A binder for this site on a C40 family peptidase from Achromobacter faced a mixed chemical problem. A helix end, a short loop and adjoining strands placed acidic and basic side chains among a few nonpolar ones, and any polar group that lost its water on binding would need a new partner. All structures and binding changes described here were predicted by computation, not observed.

Target sequence: MTADQISEYLWKPWEAGATGPNAYDCWGLLRAVRLAHFGGGIPACVLGDAARVLHAEKLRAGEWEIVPTPAHGDGVLMREGSEPHVGIYLAIDGGGVLHAMRGRGVIFTHMRELRIMGFGRCQFYRIYA

Starting binder, a 91-residue minibinder: SDEEFRRFLLSLAEELRKAMIKAGESSAEIQHLLGFMKENADNPAKQARFLSNFALELAQETDSPEARARYEELYRRVRRAYEEYLARKRQ

Structure prediction before any mutation:
């Protein structure tokens, strides 16, 4: 996935349950980008706690791997307080996360900027499709 | 070799099991470890990813500094072995 391809996603509106191409939520964006550019590996998810459960199941099944350093196409679990948020790490322009935020739509946030946005802890996970 | 990797993973799983018993982890968690290793005996890559994830989760959840240190040590050993295995497969 290239820098030019990011523009296809940027500023698309956030909508709960949306999986593209016209709108995304955080899980829907991660899934759509993985399918289009990285070979998939993100299960379909309906809203709510199902995403949290699916994430935990993939880790405990050894299908995803928690990694200390992200690589291009890795998933990112970010927390703002108790609210989980997900995105995809892209090794573009020094590294950042492509993610869909309520009220902001799809944005690309550099790693150094995530802390400023309130995402003080990130967990990176490698997806084996 | 792949056989060395498999044997090493089994030894790390046994060390993790012993650490879990010493730390007082639940019977359900110990049986989960044992069951996963048995069910995935022919998939060492999946075993390694599981062990890495599981050891890290145990380290993050425990209130015992001694158990946390042991779980973190086992996490690092599994991750190193798995990374070496992957590097060999790329050659």
């Amino acid at each position: 996935m290239t820098a030019d391809q990011i523009s296809e996603y940027l500023w698309k509106p956030w909508e709960a349950g949306a999986t593209g191409p016209n709108a995304y939520d955080c899980w829907g964006l991660l899934r759509a980008v993985r399918l289009a550019h990285f070979g998939g590996g993100i299960p379909a998810c309906v809203l709510g706690d199902a995403a949290r459960v699916l994430h935990a199941e993939k880790l405990r099944a050894g299908e995803w791997e928690i990694v200390p350093t992200p690589a291009h196409g890795d998933g990112v679990l970010m927390r703002e307080g108790s609210e989980p948020h997900v995105g995809i790490y892209l090794a573009i322009d020094g590294g950042g996360v492509l993610h869909a935020m309520r009220g902001r739509g799809v944005i690309f946030t550099h790693m150094r900027e995530l802390r400023i946005m309130g995402f003080g802890r990130c967990q990176f996970y490698r997806i084996y499709a | 070799s792949d056989e060395e990797f498999r044997r090493f993973l089994l030894s790390l799983a046994e060390e993790l099991r012993k650490a879990m018993i010493k730390a007082g982890e639940s019977s359900a968690e110990i049986q989960h470890l044992l069951g996963f290793m048995k069910e995935n005996a022919d998939n060492p890559a999946k075993q390694a990813r599981f062990l890495s994830n599981f050891a890290l989760e145990l380290a993050q959840e425990t209130d015992s500094p001694e158990a946390r240190a042991r779980y973190e040590e086992l996490y690092r050993r599994v991750r190193r072995a798995y990374e070496e295995y992957l590097a060999r497969k790329r050659q």

The starting binder, which could not be placed reliably on the target, served as the initial working design.

## Design 1

With F to A at position 50 (helix 3) and Y to W at position 75 (helix 4), the predicted complex was far more stable. The binder now took up a defined position, with A50 grazing target L59, R60, A61 and G62, and W75 resting against target P68. A small side chain may have let the helix approach, and an indole suits a proline ring, but neither mutation was tested alone. This became the working design.

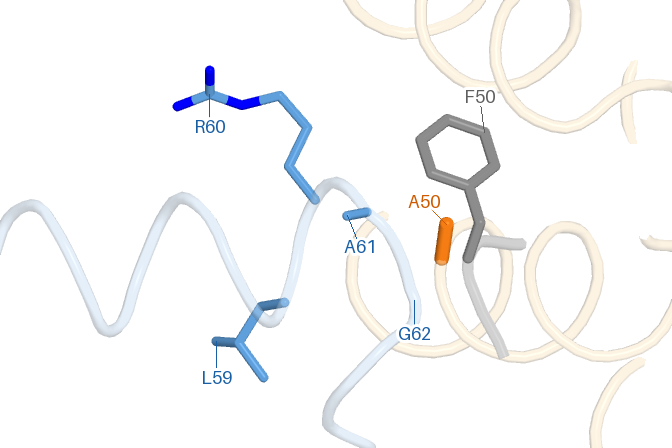
F to A at binder position 50 beside target L59, R60, A61 and G62, with the old side chain gray, the new one orange and target residues blue. Each close-up shows one of several predicted models, with close polar atoms joined by dashes; the discussion ignores those that don't recur across predictions.

## Design 2

Changing R to Y at position 79, in helix 4, decreased the predicted affinity. Binder R79 had formed a salt bridge with target E65, whereas tyrosine lay against target P68. The ring contact apparently did not repay the lost charge pair, and arginine was kept.

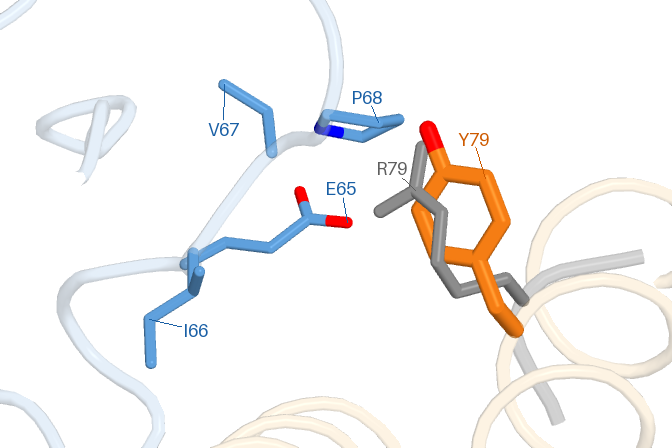
R to Y at binder position 79, with target E65, I66, V67 and P68.

## Design 3

By the model's reckoning, V in place of N at position 53 (helix 3) gave a far weaker binder than the working design. Binder N53 had hydrogen-bonded to the backbone of target L59, W64 and I66 while packing against L59 and I66. Valine has no side-chain donor or acceptor to continue those bonds, and the variant found no dependable binding mode. It was discarded.

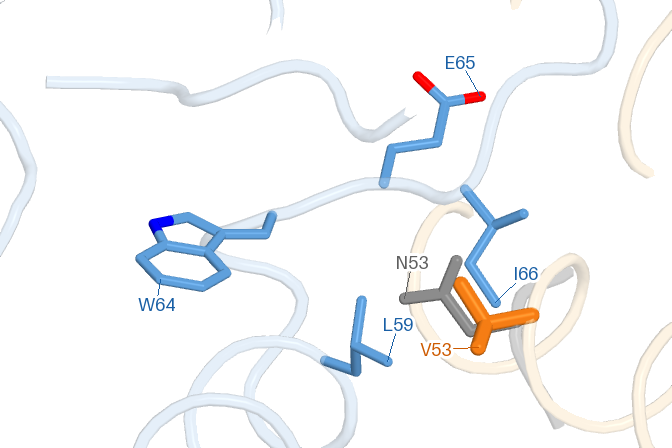
N to V at binder position 53, overlaid on the earlier design's pose, with target L59, W64, E65 and I66.

## Design 4

Set against the working design, the variant with N to A at position 53 was predicted to bind far more weakly. Its placement on the target was also uncertain. Alanine is small and favors helices, so the loss pointed to the missing amide hydrogen bonds more than to crowding. Asparagine stayed.

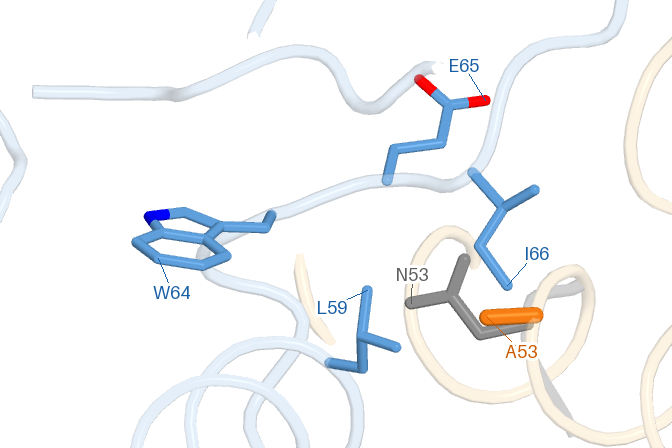
N to A at binder position 53, overlaid on the earlier design's pose, with target L59, W64, E65 and I66.

## Design 5

With N to H at position 53, the modelled interaction was greatly weakened. No reliable pose remained, and the mutation was dropped. Histidine can donate and accept hydrogen bonds, but its larger ring presumably could not meet the target backbone with the geometry of the asparagine amide.

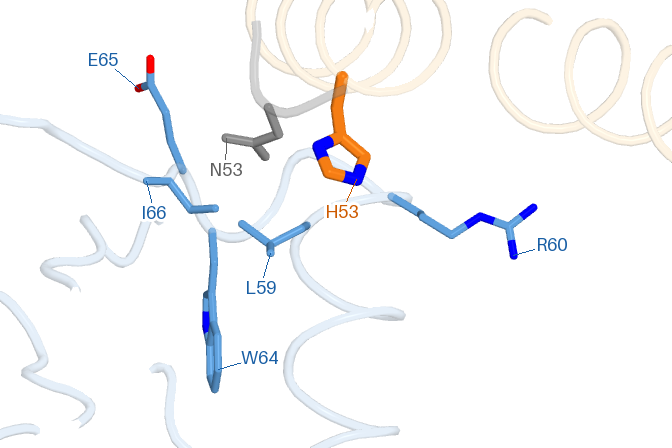
N to H at binder position 53, with target L59, R60, W64, E65 and I66.

## Design 6

After E to P at position 57, in helix 3, the binder's predicted hold was far weaker. Both side chains lay against target I66, so the contacts did not explain the loss. Proline lacks a backbone NH and may have distorted the helix one turn from binder N53. Glutamate was retained.

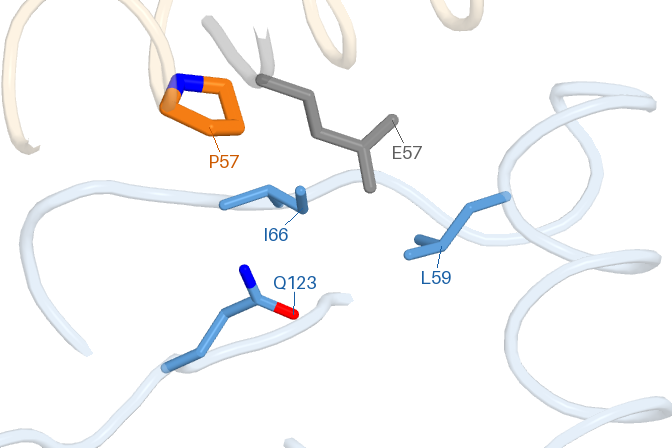
E to P at binder position 57, with target L59, I66 and Q123.

## Design 7

When the binder acquired K to V at position 46 and N to W at position 53, both in helix 3, the computed complex was far less stable. Binder K46 had lain against target G62 and paired with E63. The variant gave up that charge along with the amide at 53 and could not be positioned with confidence. The cost of losing K46 was not separable, and neither mutation was kept.

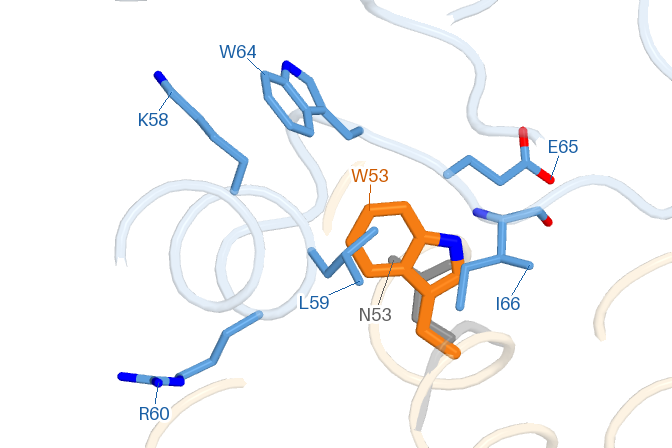
N to W at binder position 53, overlaid on the earlier design's pose, with target K58, L59, R60, W64, E65 and I66.

## Design 8

The change from A to K at position 50 sharply decreased the predicted affinity. Alanine had only brushed target L59 through G62, and with lysine the binder had no settled placement. A long, charged side chain probably lacked room against this stretch, and nearby target R60 may have repelled it. Alanine stayed.

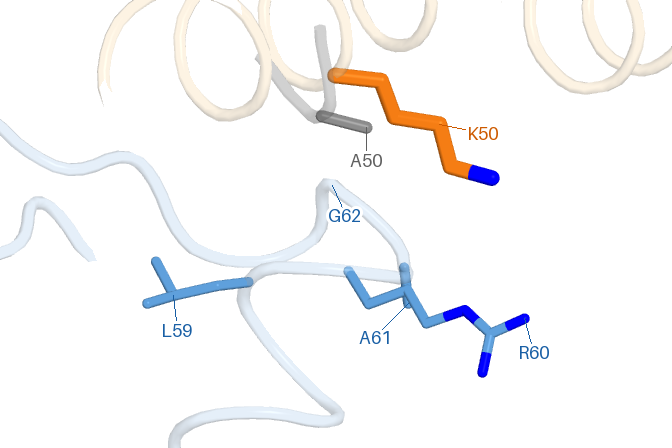
A to K at binder position 50, with target L59, R60, A61 and G62.

## Design 9

The model rated L to A at position 56, in helix 3, a stronger binder than the working design. Alanine still touched target I66, as leucine had, and binder N40 in helix 2 gained a hydrogen bond to the backbone of target R60. The shorter side chain may have allowed the binder to seat more closely. This became the working design.

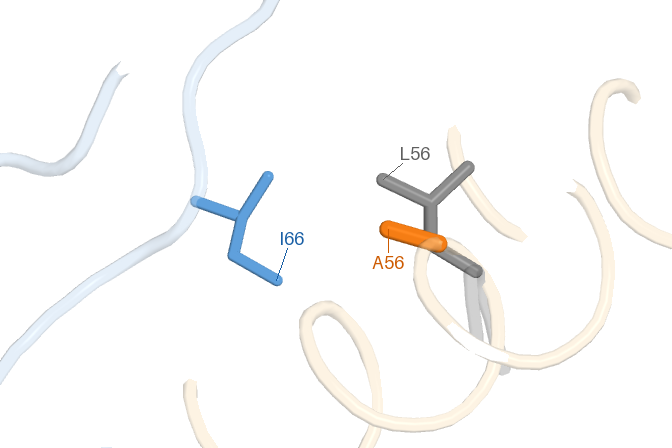
L to A at binder position 56, with target I66.

## Design 10

Compared with the new working design, the variant with R to S at position 79 was a far weaker binder in the prediction. Arginine here both paired with target E65 and leaned on P68, while serine kept no lasting contact. Losing both roles may explain a larger penalty than that of tyrosine, which had reached P68. R79 was retained.

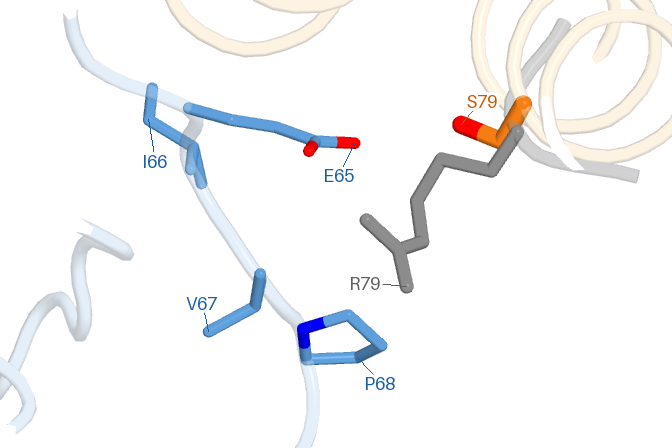
R to S at binder position 79, with target E65, I66, V67 and P68.

## Design 11

With E to D at position 57 and R to N at position 79, the predicted interaction was much weakened. Binder E57 had contacted target I66, and R79 had engaged E65 and P68, but the variant had no trustworthy pose. Removing arginine had already proved costly, so the effect of the shorter acid remained unknown. Both mutations were dropped.

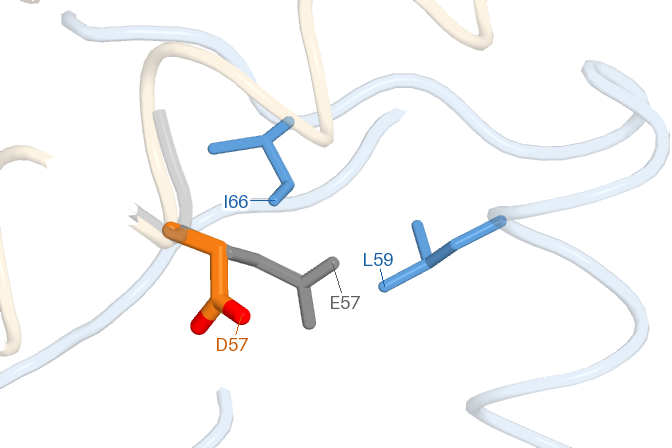
E to D at binder position 57, overlaid on the earlier design's pose, with target L59 and I66.

## Design 12

Following F to L at position 36, in helix 2, the binder's computed hold was stronger. Phenylalanine had pressed against target R60, whereas leucine only skimmed it. Less contact did not by itself explain the gain, although the smaller side chain may have left R60 more room to meet polar partners. This became the working design.

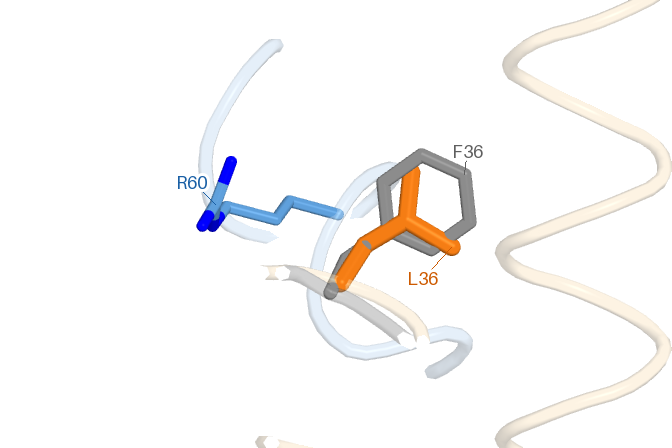
F to L at binder position 36, with target R60.

## Design 13

With S to E at position 52, in helix 3, the complex was expected to be far less stable. Serine had made slight contact with target E65, and the glutamate variant lost its defined pose. A larger, negative side chain beside that carboxylate probably brought repulsion, crowding or both. Serine was kept.

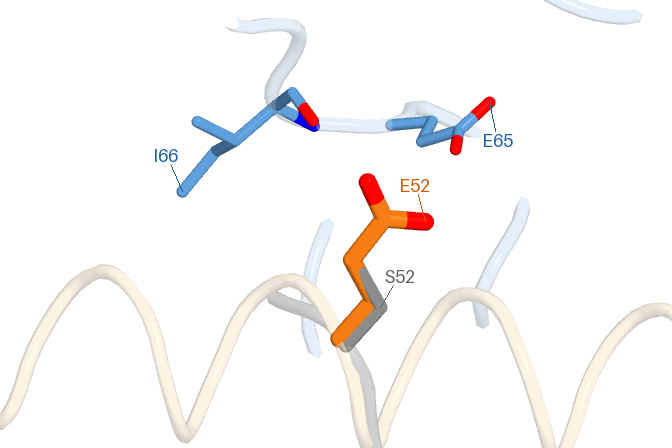
S to E at binder position 52, overlaid on the earlier design's pose, with target E65 and I66.

## Design 14

Together, L to T at position 34 (helix 2) and N to H at position 53 greatly decreased the predicted affinity. Binder L34 had made no persistent target contact, while N53 held its backbone hydrogen bonds and now also touched target E65. The variant could not be placed reliably, as with histidine alone in design 5, so little was learned about threonine. Neither was carried forward.

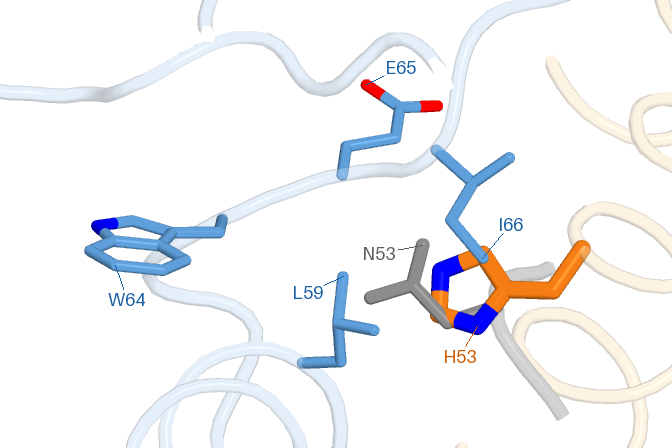
N to H at binder position 53, with target L59, W64, E65 and I66.

## Design 15

According to the model, N to R at position 53 made a far weaker binder than the working design. No credible pose was found, despite the negative charge of nearby target E65. Arginine offers hydrogen-bond donors but no side-chain acceptor, and was probably too long to substitute for the compact amide. Asparagine stayed.

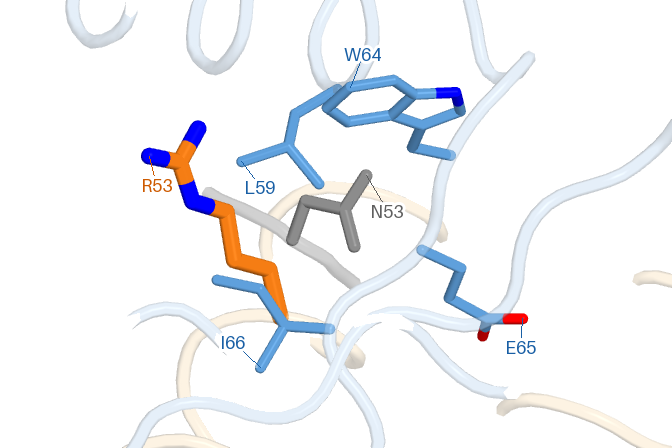
N to R at binder position 53, with target L59, W64, E65 and I66.

## Design 16

Relative to the working design, the variant with A to I at position 50 was predicted to bind more weakly. Alanine had lightly touched target L59, R60 and G62, while isoleucine bore on A61. Binder L36, R79 and Y82 gained packing against target R60, V67 and E65, respectively. However, binder N40 lost its hydrogen bond to the R60 backbone and its contact with A61, and binder N53 lost contact with E65. The added bulk seemed to shift the binder, and alanine was retained.

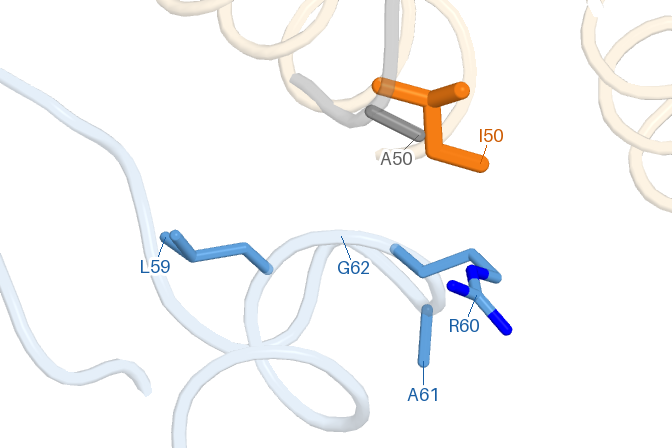
A to I at binder position 50, with target L59, R60, A61 and G62.

## Design 17

With A to G at position 56, the modelled interaction was weakened. The alanine methyl had rested on target I66, and glycine made no sustained contact and may also have loosened the helix. Taken with the leucine result, this suggested that a methyl group was about the size that fitted. A56 stayed.

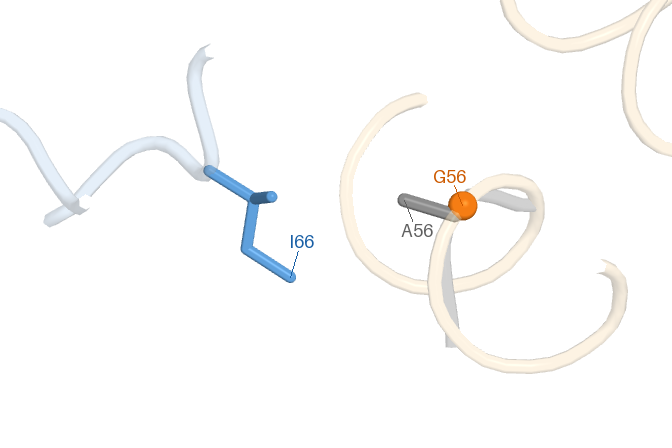
A to G at binder position 56, with target I66.

## Design 18

After Y to K at position 82, in helix 4, the binder's predicted hold was stronger. Tyrosine had made only glancing contact with target E65 and Y128. Lysine formed a salt bridge with E65, joining binder R79 at that carboxylate, which plausibly accounted for the gain. This became the working design.

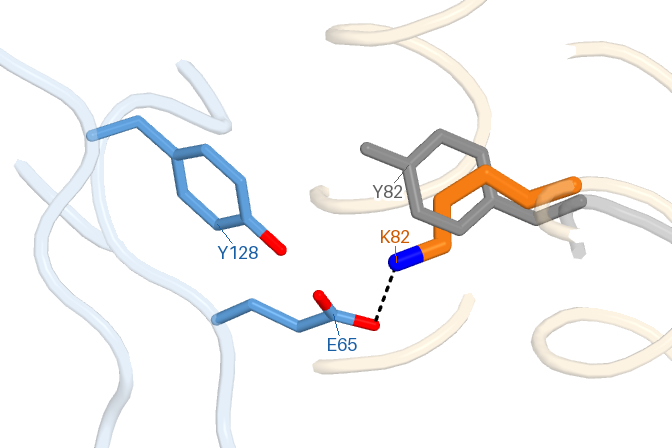
Y to K at binder position 82, with target E65 and Y128.

## Design 19

With S to G at position 1 and R to A at position 90, the computed complex was about as stable as before. Neither binder position, in the N-terminal loop and at the end of helix 4, had lasting target contact before or after. The working design was left unchanged.

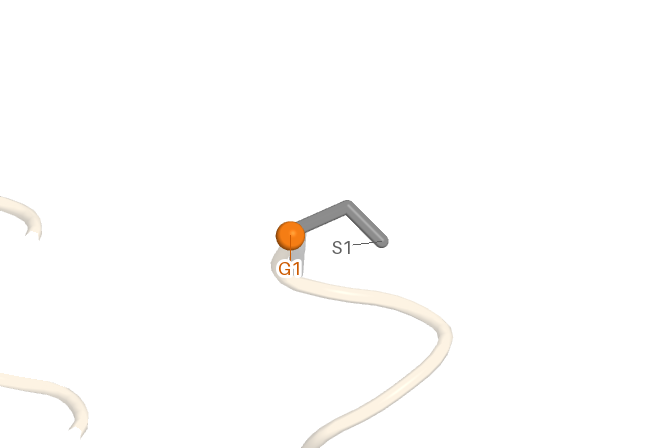
S to G at binder position 1, with no target residue near enough to be drawn.

## Final design and site preferences

Design 18 was the best overall, with a confidently modelled interface and predicted binding far stronger than at the start. It carried F to L at position 36, F to A at 50, L to A at 56, Y to W at 75 and Y to K at 82.

Final binder: SDEEFRRFLLSLAEELRKAMIKAGESSAEIQHLLGLMKENADNPAKQARALSNFAAELAQETDSPEARARYEELWRRVRRAKEEYLARKRQ

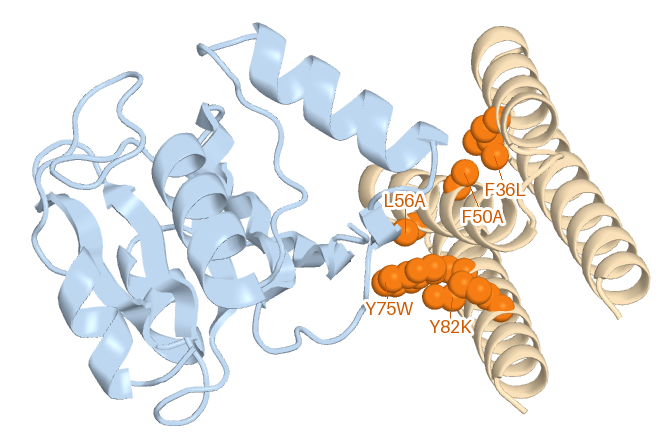
The whole final complex, with the target pale blue, the binder pale orange and side chains that differ from the start as orange spheres.

The predictions favored an interface centered on binder N53, whose amide bonded to the backbone of target L59, W64 and I66. Every replacement tried, whether smaller, nonpolar, aromatic or charged, erased the defined pose. Nearby binder positions favored small side chains, with alanine at 50 against the target's helix end and loop, and alanine at 56 against I66. Binder E57 also touched I66, and W75 covered target I66, V67 and P68.

Around this center, the predictions favored complementary charge. Binder R79 and K82 paired with target E65, although R79 also lay near the like-charged target R126, and binder K46 paired with target E63. Target R60 was met by a salt bridge from binder E39, a hydrogen bond from H32 and a backbone hydrogen bond from N40, with leucine preferred to phenylalanine at binder position 36. Binder R49 bonded to the backbone of target G62 and lay against E65 and Y128. Of these supporting residues, H32, E39, N40, K46, R49 and W75 were never varied alone.

The changes to avoid, by these predictions, were replacing binder N53 or R79, adding bulk at 50, using leucine or glycine at 56, placing an acid at 52 beside target E65, and putting proline at 57 within the binding helix.